# Designing a minibinder against a DUF995 protein

The target is a DUF995 domain-containing protein from Burkholderiales.

Target sequence: MVMKTSMLLTAVCVALTMSAATAQARVKPRTVTRVLIQEVGKSDDEDLREGCKTFRVSRNDVARFFLKAYPVPAKIGAHDRYSPCHAKGVVEFSDNTRGHWKISSGGTGTLYWDTGDVVTLFYPGYTWRDPFECTYGLSDQGEC

Starting binder sequence: MTKEEFVEKFLKDEELREAHAKQPIFGPLATLDLSNEQIAEIFFEEYPEEAKEFLKNFLEFKKQ

Co-folded model of the target and the binder:
């Protein structure tokens, strides 16, 4: 190790580079490592419950949601992007953090972290079918 | 958009910084003593498409 100063400097540079990569990894995104789907096709509105039975999400849909969704105020899910159907489940990330979630058919959702933190999310690029999309005026592509 | 434009917006808008920290895949930032400028620079350099999409969505939401 101390045979040459340049070898010592190289080892120090590698260590500093790894420390810098570790520092950048502290901003590194988590990945979704596990999705458990507990409920699909549900609604809190009894009158709409039958129509919601066709709302489903896959594990991949949920993983993409948590990869791509961005935080929004709760009013977005309750009013601006409201749709009555939901799914619920659990999500786990690569750093072993975990939470349970509720995803609305309109592309909004809520993540309840195990720590007690709560985040309202919106993913406008969702590809699942929303049975009530036209009823609530959520057709961004003019499908209705 | 350029890194400098992203960093400027990130530094000026506390709500944008809070939204970044609340994203499931990026927050919370543990263990680092990084400034907001460093966070913004690293985010844009390492994940440029995610950073641009994040800012676009945040700004579109504020218009509504």
């Amino acid at each position: 190790m101390v045979m040459k100063t340049s070898m010592l400097l190289t080892a120090v540079c590698v260590a500093l580079t790894m420390s810098a990569a570790t520092a950048q990894a502290r901003v590194k995104p988590r990945t979704v490592t596990r999705v458990l789907i507990q409920e699909v096709g549900k609604s809190d509105d009894e009158d709409l419950r039958e129509g919601c039975k066709t709302f489903r999400v896959s594990r991949n849909d949920v993983a993409r949601f948590f990869l791509k969704a961005y935080p929004v105020p709760a009013k977005i899910g309750a009013h601006d992007r409201y749709s009555p159907c939901h799914a619920k489940g659990v999500v786990e990330f690569s750093d072993n953090t975990r939470g349970h979630w509720k995803i609305s058919s309109g592309g909004t959702g809520t993540l309840y972290w195990d720590t007690g933190d709560v985040v309202t999310l919106f993913y406008p690029g969702y590809t699942w079918r929303d049975p009530f999309e036209c009823t609530y005026g959520l057709s961004d592509q003019g499908e209705c | 958009m350029t890194k400098e434009e992203f960093v400027e917006k990130f530094l000026k808008d506390e709500e944008l910084r809070e939204a970044h920290a609340k994203q499931p895949i990026f927050g919370p930032l543990a263990t680092l003593d990084l400034s907001n400028e460093q966070i913004a620079e690293i985010f844009f350099e390492e994940y440029p498409e995610e950073a641009k999409e994040f800012l676009k969505n945040f700004l579109e939401f504020k218009k509504q």

All structures and binding effects here are computed predictions, not experimental measurements.

## Design 1: F61E

Each design is compared with the baseline, the best binder so far, which for now is the starting sequence. F61E replaces Phe61, in the binder's fourth helix, with glutamate. The starting binder has no reliable placement on the target, so Phe61 has no contacts we can assign.

The F61E variant is expected to bind on par with the baseline. Its placement is just as uncertain, and the mutation is not kept.

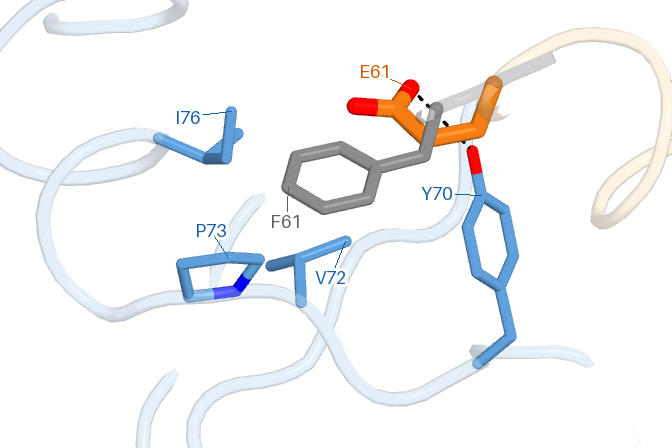
F61E near target Tyr70, Val72, Pro73 and Ile76, with the old side chain gray, the new one orange and target residues blue. Only one of the repeated predictions is pictured each time, with dashes for its possible hydrogen bonds; the text goes by what most predictions agree on, which may be fewer bonds.

## Design 2: L32F

Binder Leu32, a loop residue with no assignable contacts, becomes a larger, aromatic phenylalanine.

With L32F in place, predicted binding is about the same as for the baseline. The added hydrophobic surface brings no dependable docking, and Leu32 stays.

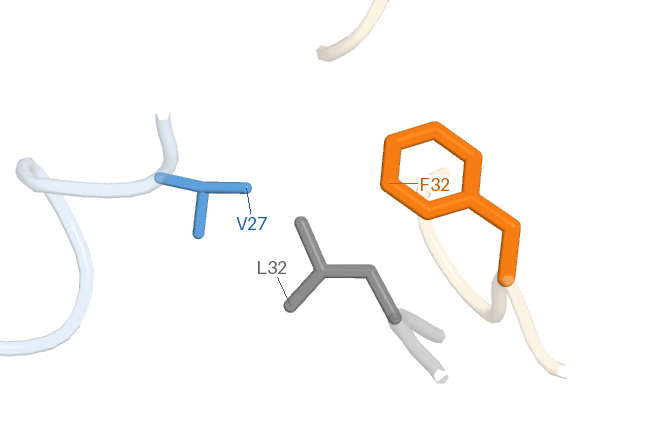
L32F near target Val27, with the old binder laid onto the new pose.

## Design 3: L29A

Binder Leu29, in the same loop and also without known partners, is trimmed to alanine.

Upon L29A, the complex is predicted to form about as readily as before. With neither binder convincingly docked, we learn little about this position. The baseline is unchanged.

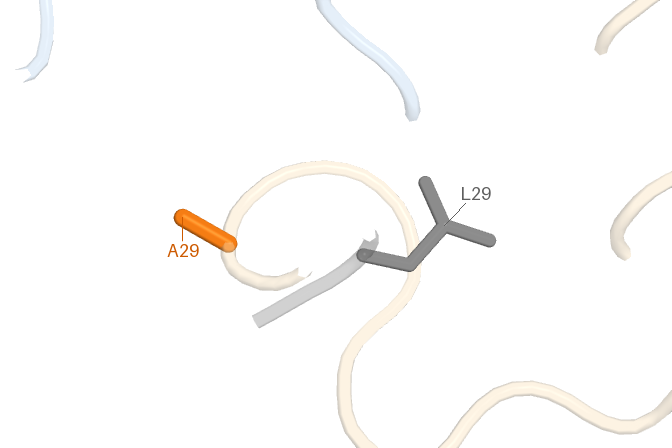
L29A with the old binder laid onto the new pose, and no target residue close enough to draw.

## Design 4: I25M

Binder Ile25, another loop residue with no defined contacts yet, becomes methionine, which is also hydrophobic but unbranched and more flexible.

The I25M variant is predicted to bind more strongly, and it becomes the baseline. A credible pose now appears. Met25 forms a backbone-to-backbone hydrogen bond with target Arg30 and packs against target Arg30, Thr31, Phe66, Leu67 and Phe93. Its flexibility may help the loop settle onto this largely hydrophobic patch, although the hydrogen bond needs no particular side chain.

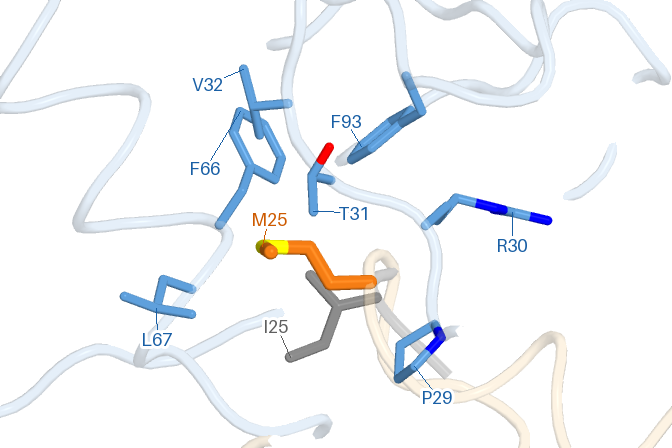
I25M among target residues including Arg30, Thr31, Phe66, Leu67 and Phe93.

## Design 5: P24H

Binder Pro24 becomes histidine. The proline nestles among target Phe66, Phe93, Leu111, Trp113 and Leu121, while its backbone hydrogen-bonds to target Arg30.

With P24H in place, predicted binding is much weaker, and the variant has no reliable pose. Proline probably offers both a compact nonpolar ring for this hydrophobic pocket and a restrained backbone that positions the loop. The larger, more polar histidine offers neither. Pro24 stays.

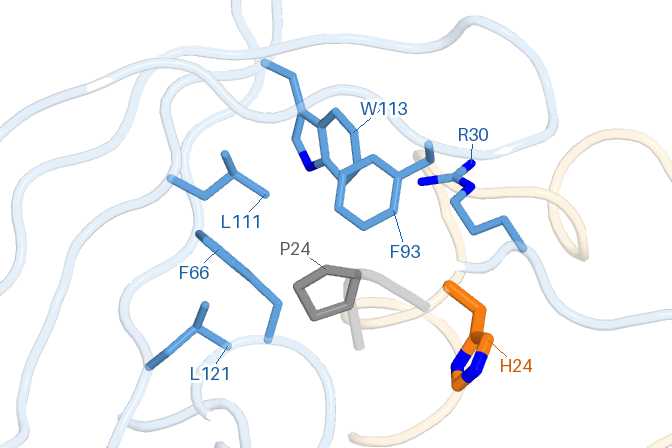
P24H laid onto the earlier pose, beside target Arg30, Phe66, Phe93, Leu111, Trp113 and Leu121.

## Design 6: F61E

F61E returns, now alongside Met25. In this baseline, binder Phe61 lies against target Tyr70, Val72, Pro73 and Ile76.

Upon F61E, the complex is predicted to form far more readily, and this design becomes the baseline. Glu61 only grazes those residues and target Pro71. Elsewhere, binder Ile42, Glu46 and Tyr47 gain packing on target Val27, Pro29 and Leu67, respectively. Binder Met25 loses its packing on target Arg30, and binder Phe26 leaves target Leu67.

The local contacts do not explain the gain, though removing the bulky ring may let the whole binder sit better. Compare Design 1: a mutation can appear neutral until the binder has a defined pose.

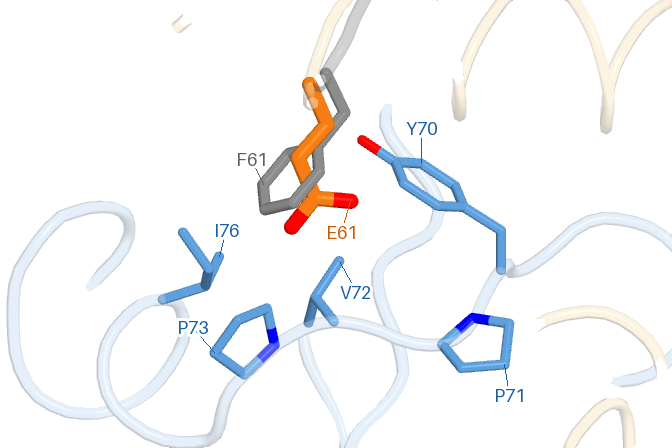
F61E beside target Tyr70, Pro71, Val72, Pro73 and Ile76.

## Design 7: E8K and M25I

E8K reverses a charge in the binder's first helix, where Glu8 has no lasting target contact. M25I restores isoleucine where methionine bonds to the backbone of target Arg30 and packs on target Thr31, Phe66, Leu67 and Phe93.

This variant is expected to bind much more weakly, so it is dropped. Lys8 also stays clear of the target. Ile25 keeps the hydrogen bond and most of the packing, trading target Phe66 for Arg30, and binder Leu29 picks up target Val27. These modest changes hardly account for so large a loss, and we cannot separate the two mutations.

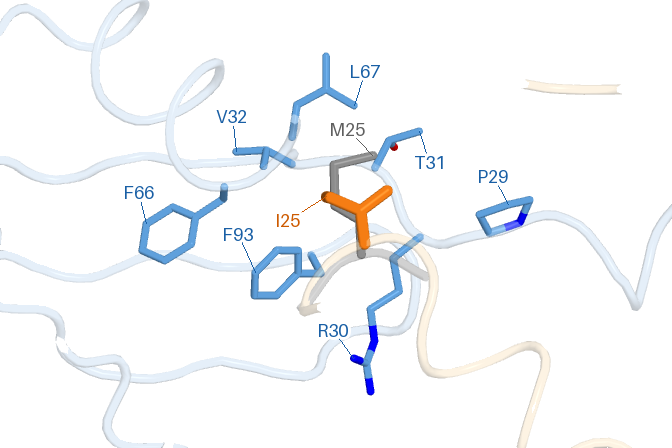
M25I among target residues including Arg30, Thr31, Phe66, Leu67 and Phe93.

## Design 8: M25I and L32P

M25I is now paired with L32P. Binder Met25 has the contacts just described, while binder Leu32 only brushes target Val27.

With both mutations in place, predicted binding is stronger, and both enter the baseline. Ile25 retains methionine's contacts, including target Phe66, and adds packing on target Arg30. Pro32 has no persistent partner. Binder Leu29 gains target Lys28, while the packing that binder Ile42, Glu46 and Tyr47 acquired in Design 6 disappears.

Proline may stiffen the loop in a useful shape, but its effect is not isolated. Evidently either isoleucine or methionine can serve at position 25, depending on the rest of the binder.

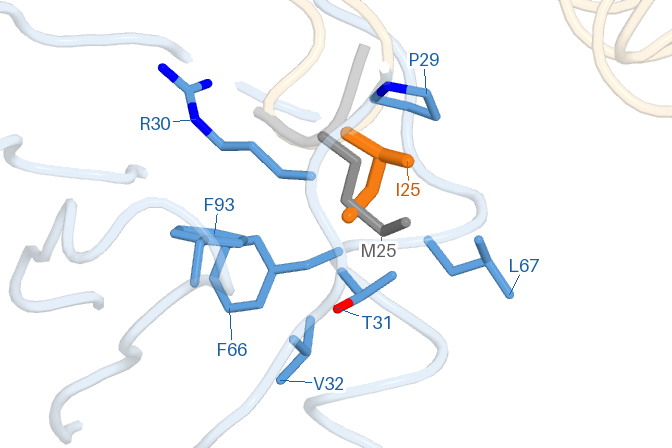
M25I with target Arg30, Phe66, Leu67, Phe93 and their neighbors.

## Design 9: P24Y, I25D, P28F and F54V

Three mutations fall in the binder's loop: Pro24 fills the pocket by target Trp113, Ile25 covers the patch around target Phe66 and Leu67, and Pro28 rests on target Arg30. The fourth shrinks binder Phe54, which packs on target Tyr70 from the fourth helix.

Upon these changes, the complex is predicted to form far less readily, and no trustworthy pose remains. Tyrosine may overfill the pocket, and aspartate would be costly to bury against hydrophobic side chains. Any of the four could contribute, and none is kept.

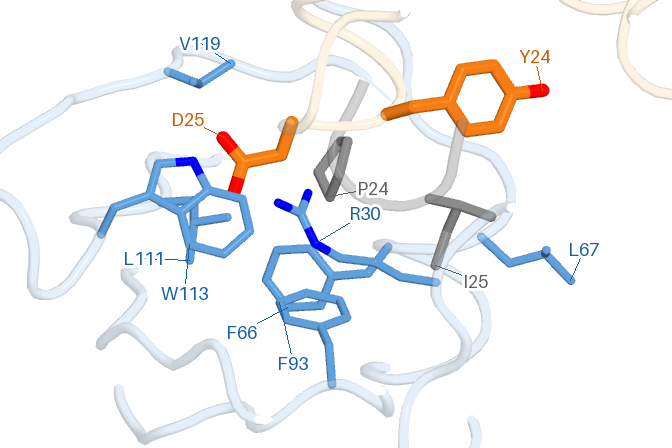
I25D and P24Y laid onto the earlier pose, near target residues including Arg30, Phe66, Leu67, Phe93 and Trp113.

## Design 10: N57D

Binder Asn57, in the fourth helix, packs on target Tyr70 and hydrogen-bonds to it through its own backbone. Aspartate has nearly the same shape but carries a negative charge.

The N57D variant is predicted to bind much more weakly, so Asn57 stays. Asp57 still hydrogen-bonds to Tyr70, but the packing is gone and the binder shifts. Binder Lys22, Pro28 and Leu29 lose target Pro71, Arg30 and Lys28, respectively. New contacts from binder Gln23, Ala30 and Thr31 apparently do not compensate. A neutral amide probably lies against the aromatic ring more comfortably than a strongly hydrated carboxylate.

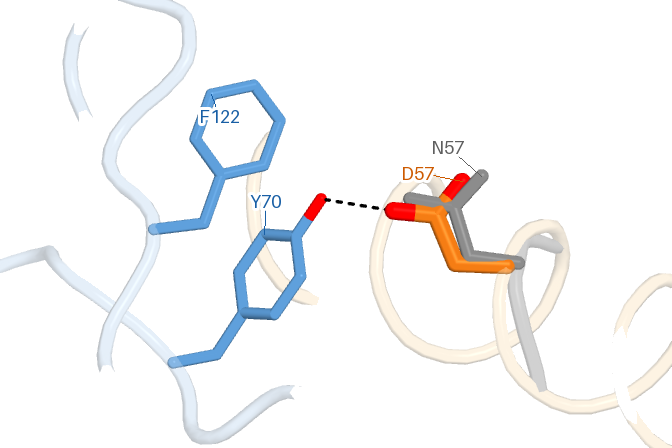
N57D near target Tyr70 and Phe122, with the old binder laid onto the new pose.

## Design 11: I25T, F26P, P28L and F54Y

In the binder's loop, Ile25 sits on the hydrophobic patch, Phe26 on target Pro29, and Pro28 on target Arg30. Binder Phe54, against target Tyr70, changes along with them.

With these four mutations in place, predicted binding is much weaker, and the docking becomes unreliable. Threonine reduces the hydrophobic surface, and moving a proline from position 28 to 26 probably reshapes the loop. The individual effects are unknown, and the baseline stands.

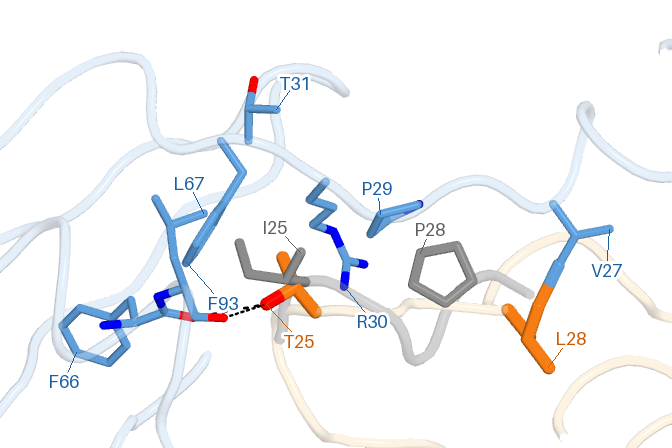
I25T and P28L near target residues including Val27, Pro29, Arg30, Phe66 and Leu67.

## Design 12: Q23N and T31N

Two binder loop residues become asparagine: Gln23, which packs on target Pro71, and Thr31, which packs on target Val27.

Upon this pair of mutations, the complex is predicted to form far less readily, and the design is set aside. Asn23 still meets Pro71, but Asn31 only skims Val27, and binder Phe54 loses target Tyr70. Thinner packing with nothing gained in return may contribute, though it explains the size of the drop poorly.

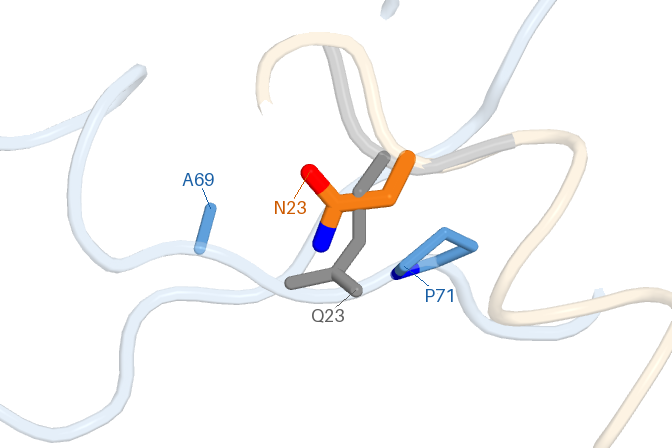
Q23N beside target Ala69 and Pro71.

## Design 13: F26Y and Y47D

Binder Phe26 and Tyr47, both in loops, pack on target Pro29. One gains a hydroxyl, and the other exchanges its ring for a short acidic side chain.

This variant is expected to bind much more weakly, and it has no dependable pose. Aromatic faces stack well on proline, so losing the ring of Tyr47 is a plausible cause, but the hydroxyl at position 26 could also interfere. Neither mutation is kept.

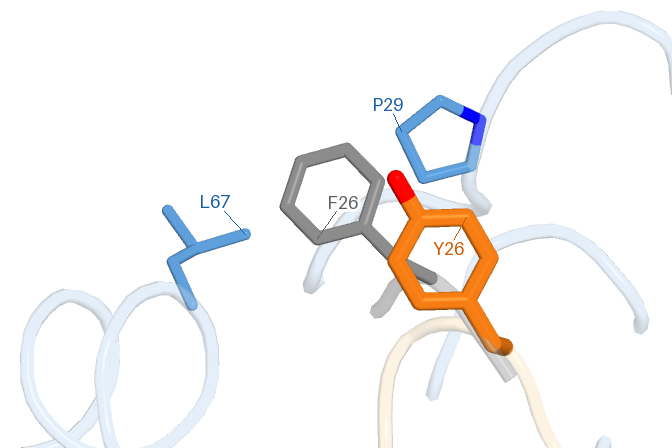
F26Y near target Pro29 and Leu67.

## Design 14: K3L, Q23N, T31N and K56E

Q23N and T31N again replace the binder residues touching target Pro71 and Val27. They are joined by K3L in the first helix and K56E in the fourth, where neither lysine has a sustained target contact.

With all four in place, predicted binding is stronger, and this becomes the baseline. The pose shifts. Asn23 keeps Pro71 and adds a hydrogen bond from its backbone to target Arg30, while Leu3, Asn31 and Glu56 make no lasting contacts. Binder Lys22 leaves Pro71 to pack on target Asp117 and bond through its backbone to target Trp113. Binder Glu53 gains target Tyr70, and binder Ile25 loses packing on target Arg30 and Phe93.

The comparison with Design 12 points to K3L, K56E or both as making the difference. They presumably act indirectly, perhaps through helix stability or overall charge.

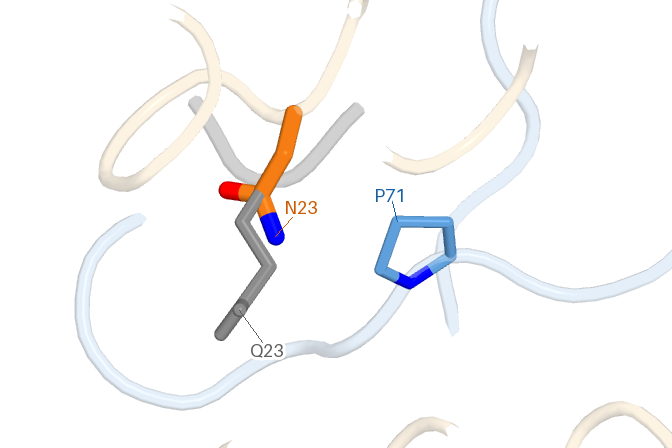
Q23N beside target Pro71.

## Design 15: I25A, P28L, I42L and E46M

In the loop, binder Ile25 packs on target Phe66 and Leu67 and bonds to the backbone of target Arg30, on which binder Pro28 rests. In the binder's third helix, Ile42 has no regular partner, while Glu46 forms a salt bridge with target Arg26.

Upon these four mutations, the complex is predicted to form far less readily, with no credible pose, and the baseline is retained. Alanine offers little hydrophobic cover, leucine loosens the loop's backbone, and methionine cannot make a salt bridge. Each is a plausible cost, but none is tested alone.

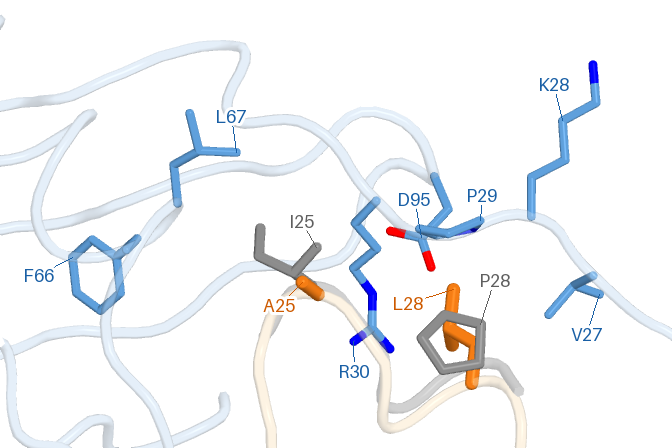
P28L and I25A laid onto the earlier pose, near target residues including Pro29, Arg30, Phe66 and Leu67.

## Design 16: K22R

Binder Lys22, in the second helix, packs on target Asp117 and Val119, and its backbone hydrogen-bonds to target Trp113. Arginine keeps the charge but has a broader tip.

The K22R variant is predicted to bind much more weakly, so Lys22 stays. Arg22 packs on target Pro71 and Val119 and bonds to the backbone of target Val118, but the bond to Trp113 is lost and the binder moves. Binder Asn23 loses its bond to target Arg30, and binder Pro24 loses target Phe66. Binder Ile25 regains target Arg30 and Phe93, and binder Glu53 trades target Tyr70 for a salt bridge with target Lys68. The bulkier side chain probably pulls the loop out of its preferred position.

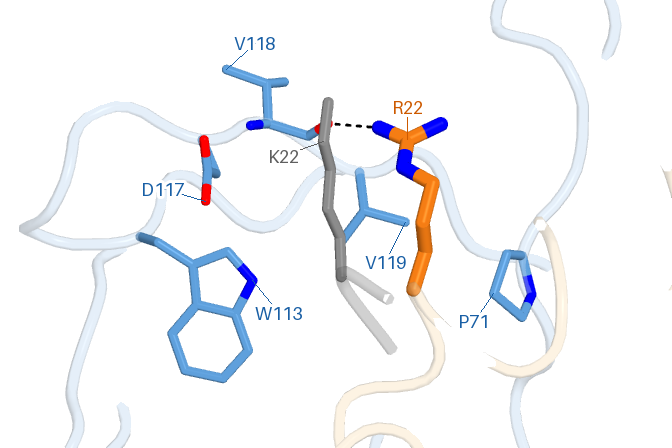
K22R beside target Pro71, Trp113, Asp117, Val118 and Val119.

## What the target wants from a binder

The best binder overall is Design 14, carrying K3L, Q23N, T31N, L32P, K56E and F61E. It has a confidently modelled interface and is predicted to bind far better than the starting binder.

Its sequence: MTLEEFVEKFLKDEELREAHAKNPIFGPLANPDLSNEQIAEIFFEEYPEEAKEFLENFLEEKKQ

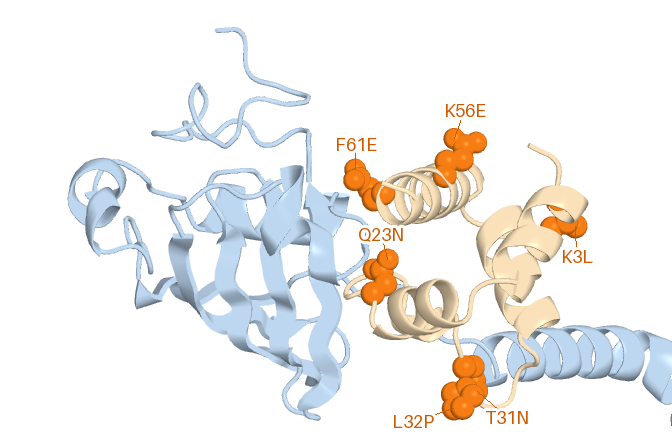
The whole final complex, with the target pale blue, the binder pale orange and side chains that differ from the start as orange spheres.

The predictions favor an interface centered on binder positions 22 to 28. Pro24 occupies the pocket of target Phe66, Phe93, Leu111, Trp113 and Leu121, and position 25 suits a sizeable hydrophobe, isoleucine or methionine, against target Phe66 and Leu67. The backbone of positions 23 to 25 hydrogen-bonds to target Arg30, with Pro28 packed alongside, and lysine is preferred over arginine at 22. Nearby, the best design places the aromatic rings of Phe26 and Tyr47 on target Pro29 and pairs Glu46 with target Arg26, although these positions are only varied in combination.

The binder's fourth helix supplies a second surface, with Glu53, Phe54, Asn57, Phe58 and Lys62 along target Tyr70 to Pro73. The predictions favor neutral asparagine over aspartate at 57, and glutamate over phenylalanine at 61. In the best design, Glu61 packs on target Pro73 and Ile76 and forms a salt bridge with target Arg81, despite the like charge of target Asp80 nearby.

The predictions argue against bulky polar rings at position 24, small or polar residues at 25, and loss of the proline at 28 or the ring at 47, though of these only P24H is tested alone. They also favor caution with seemingly conservative swaps such as K22R and N57D, which can displace the whole binder.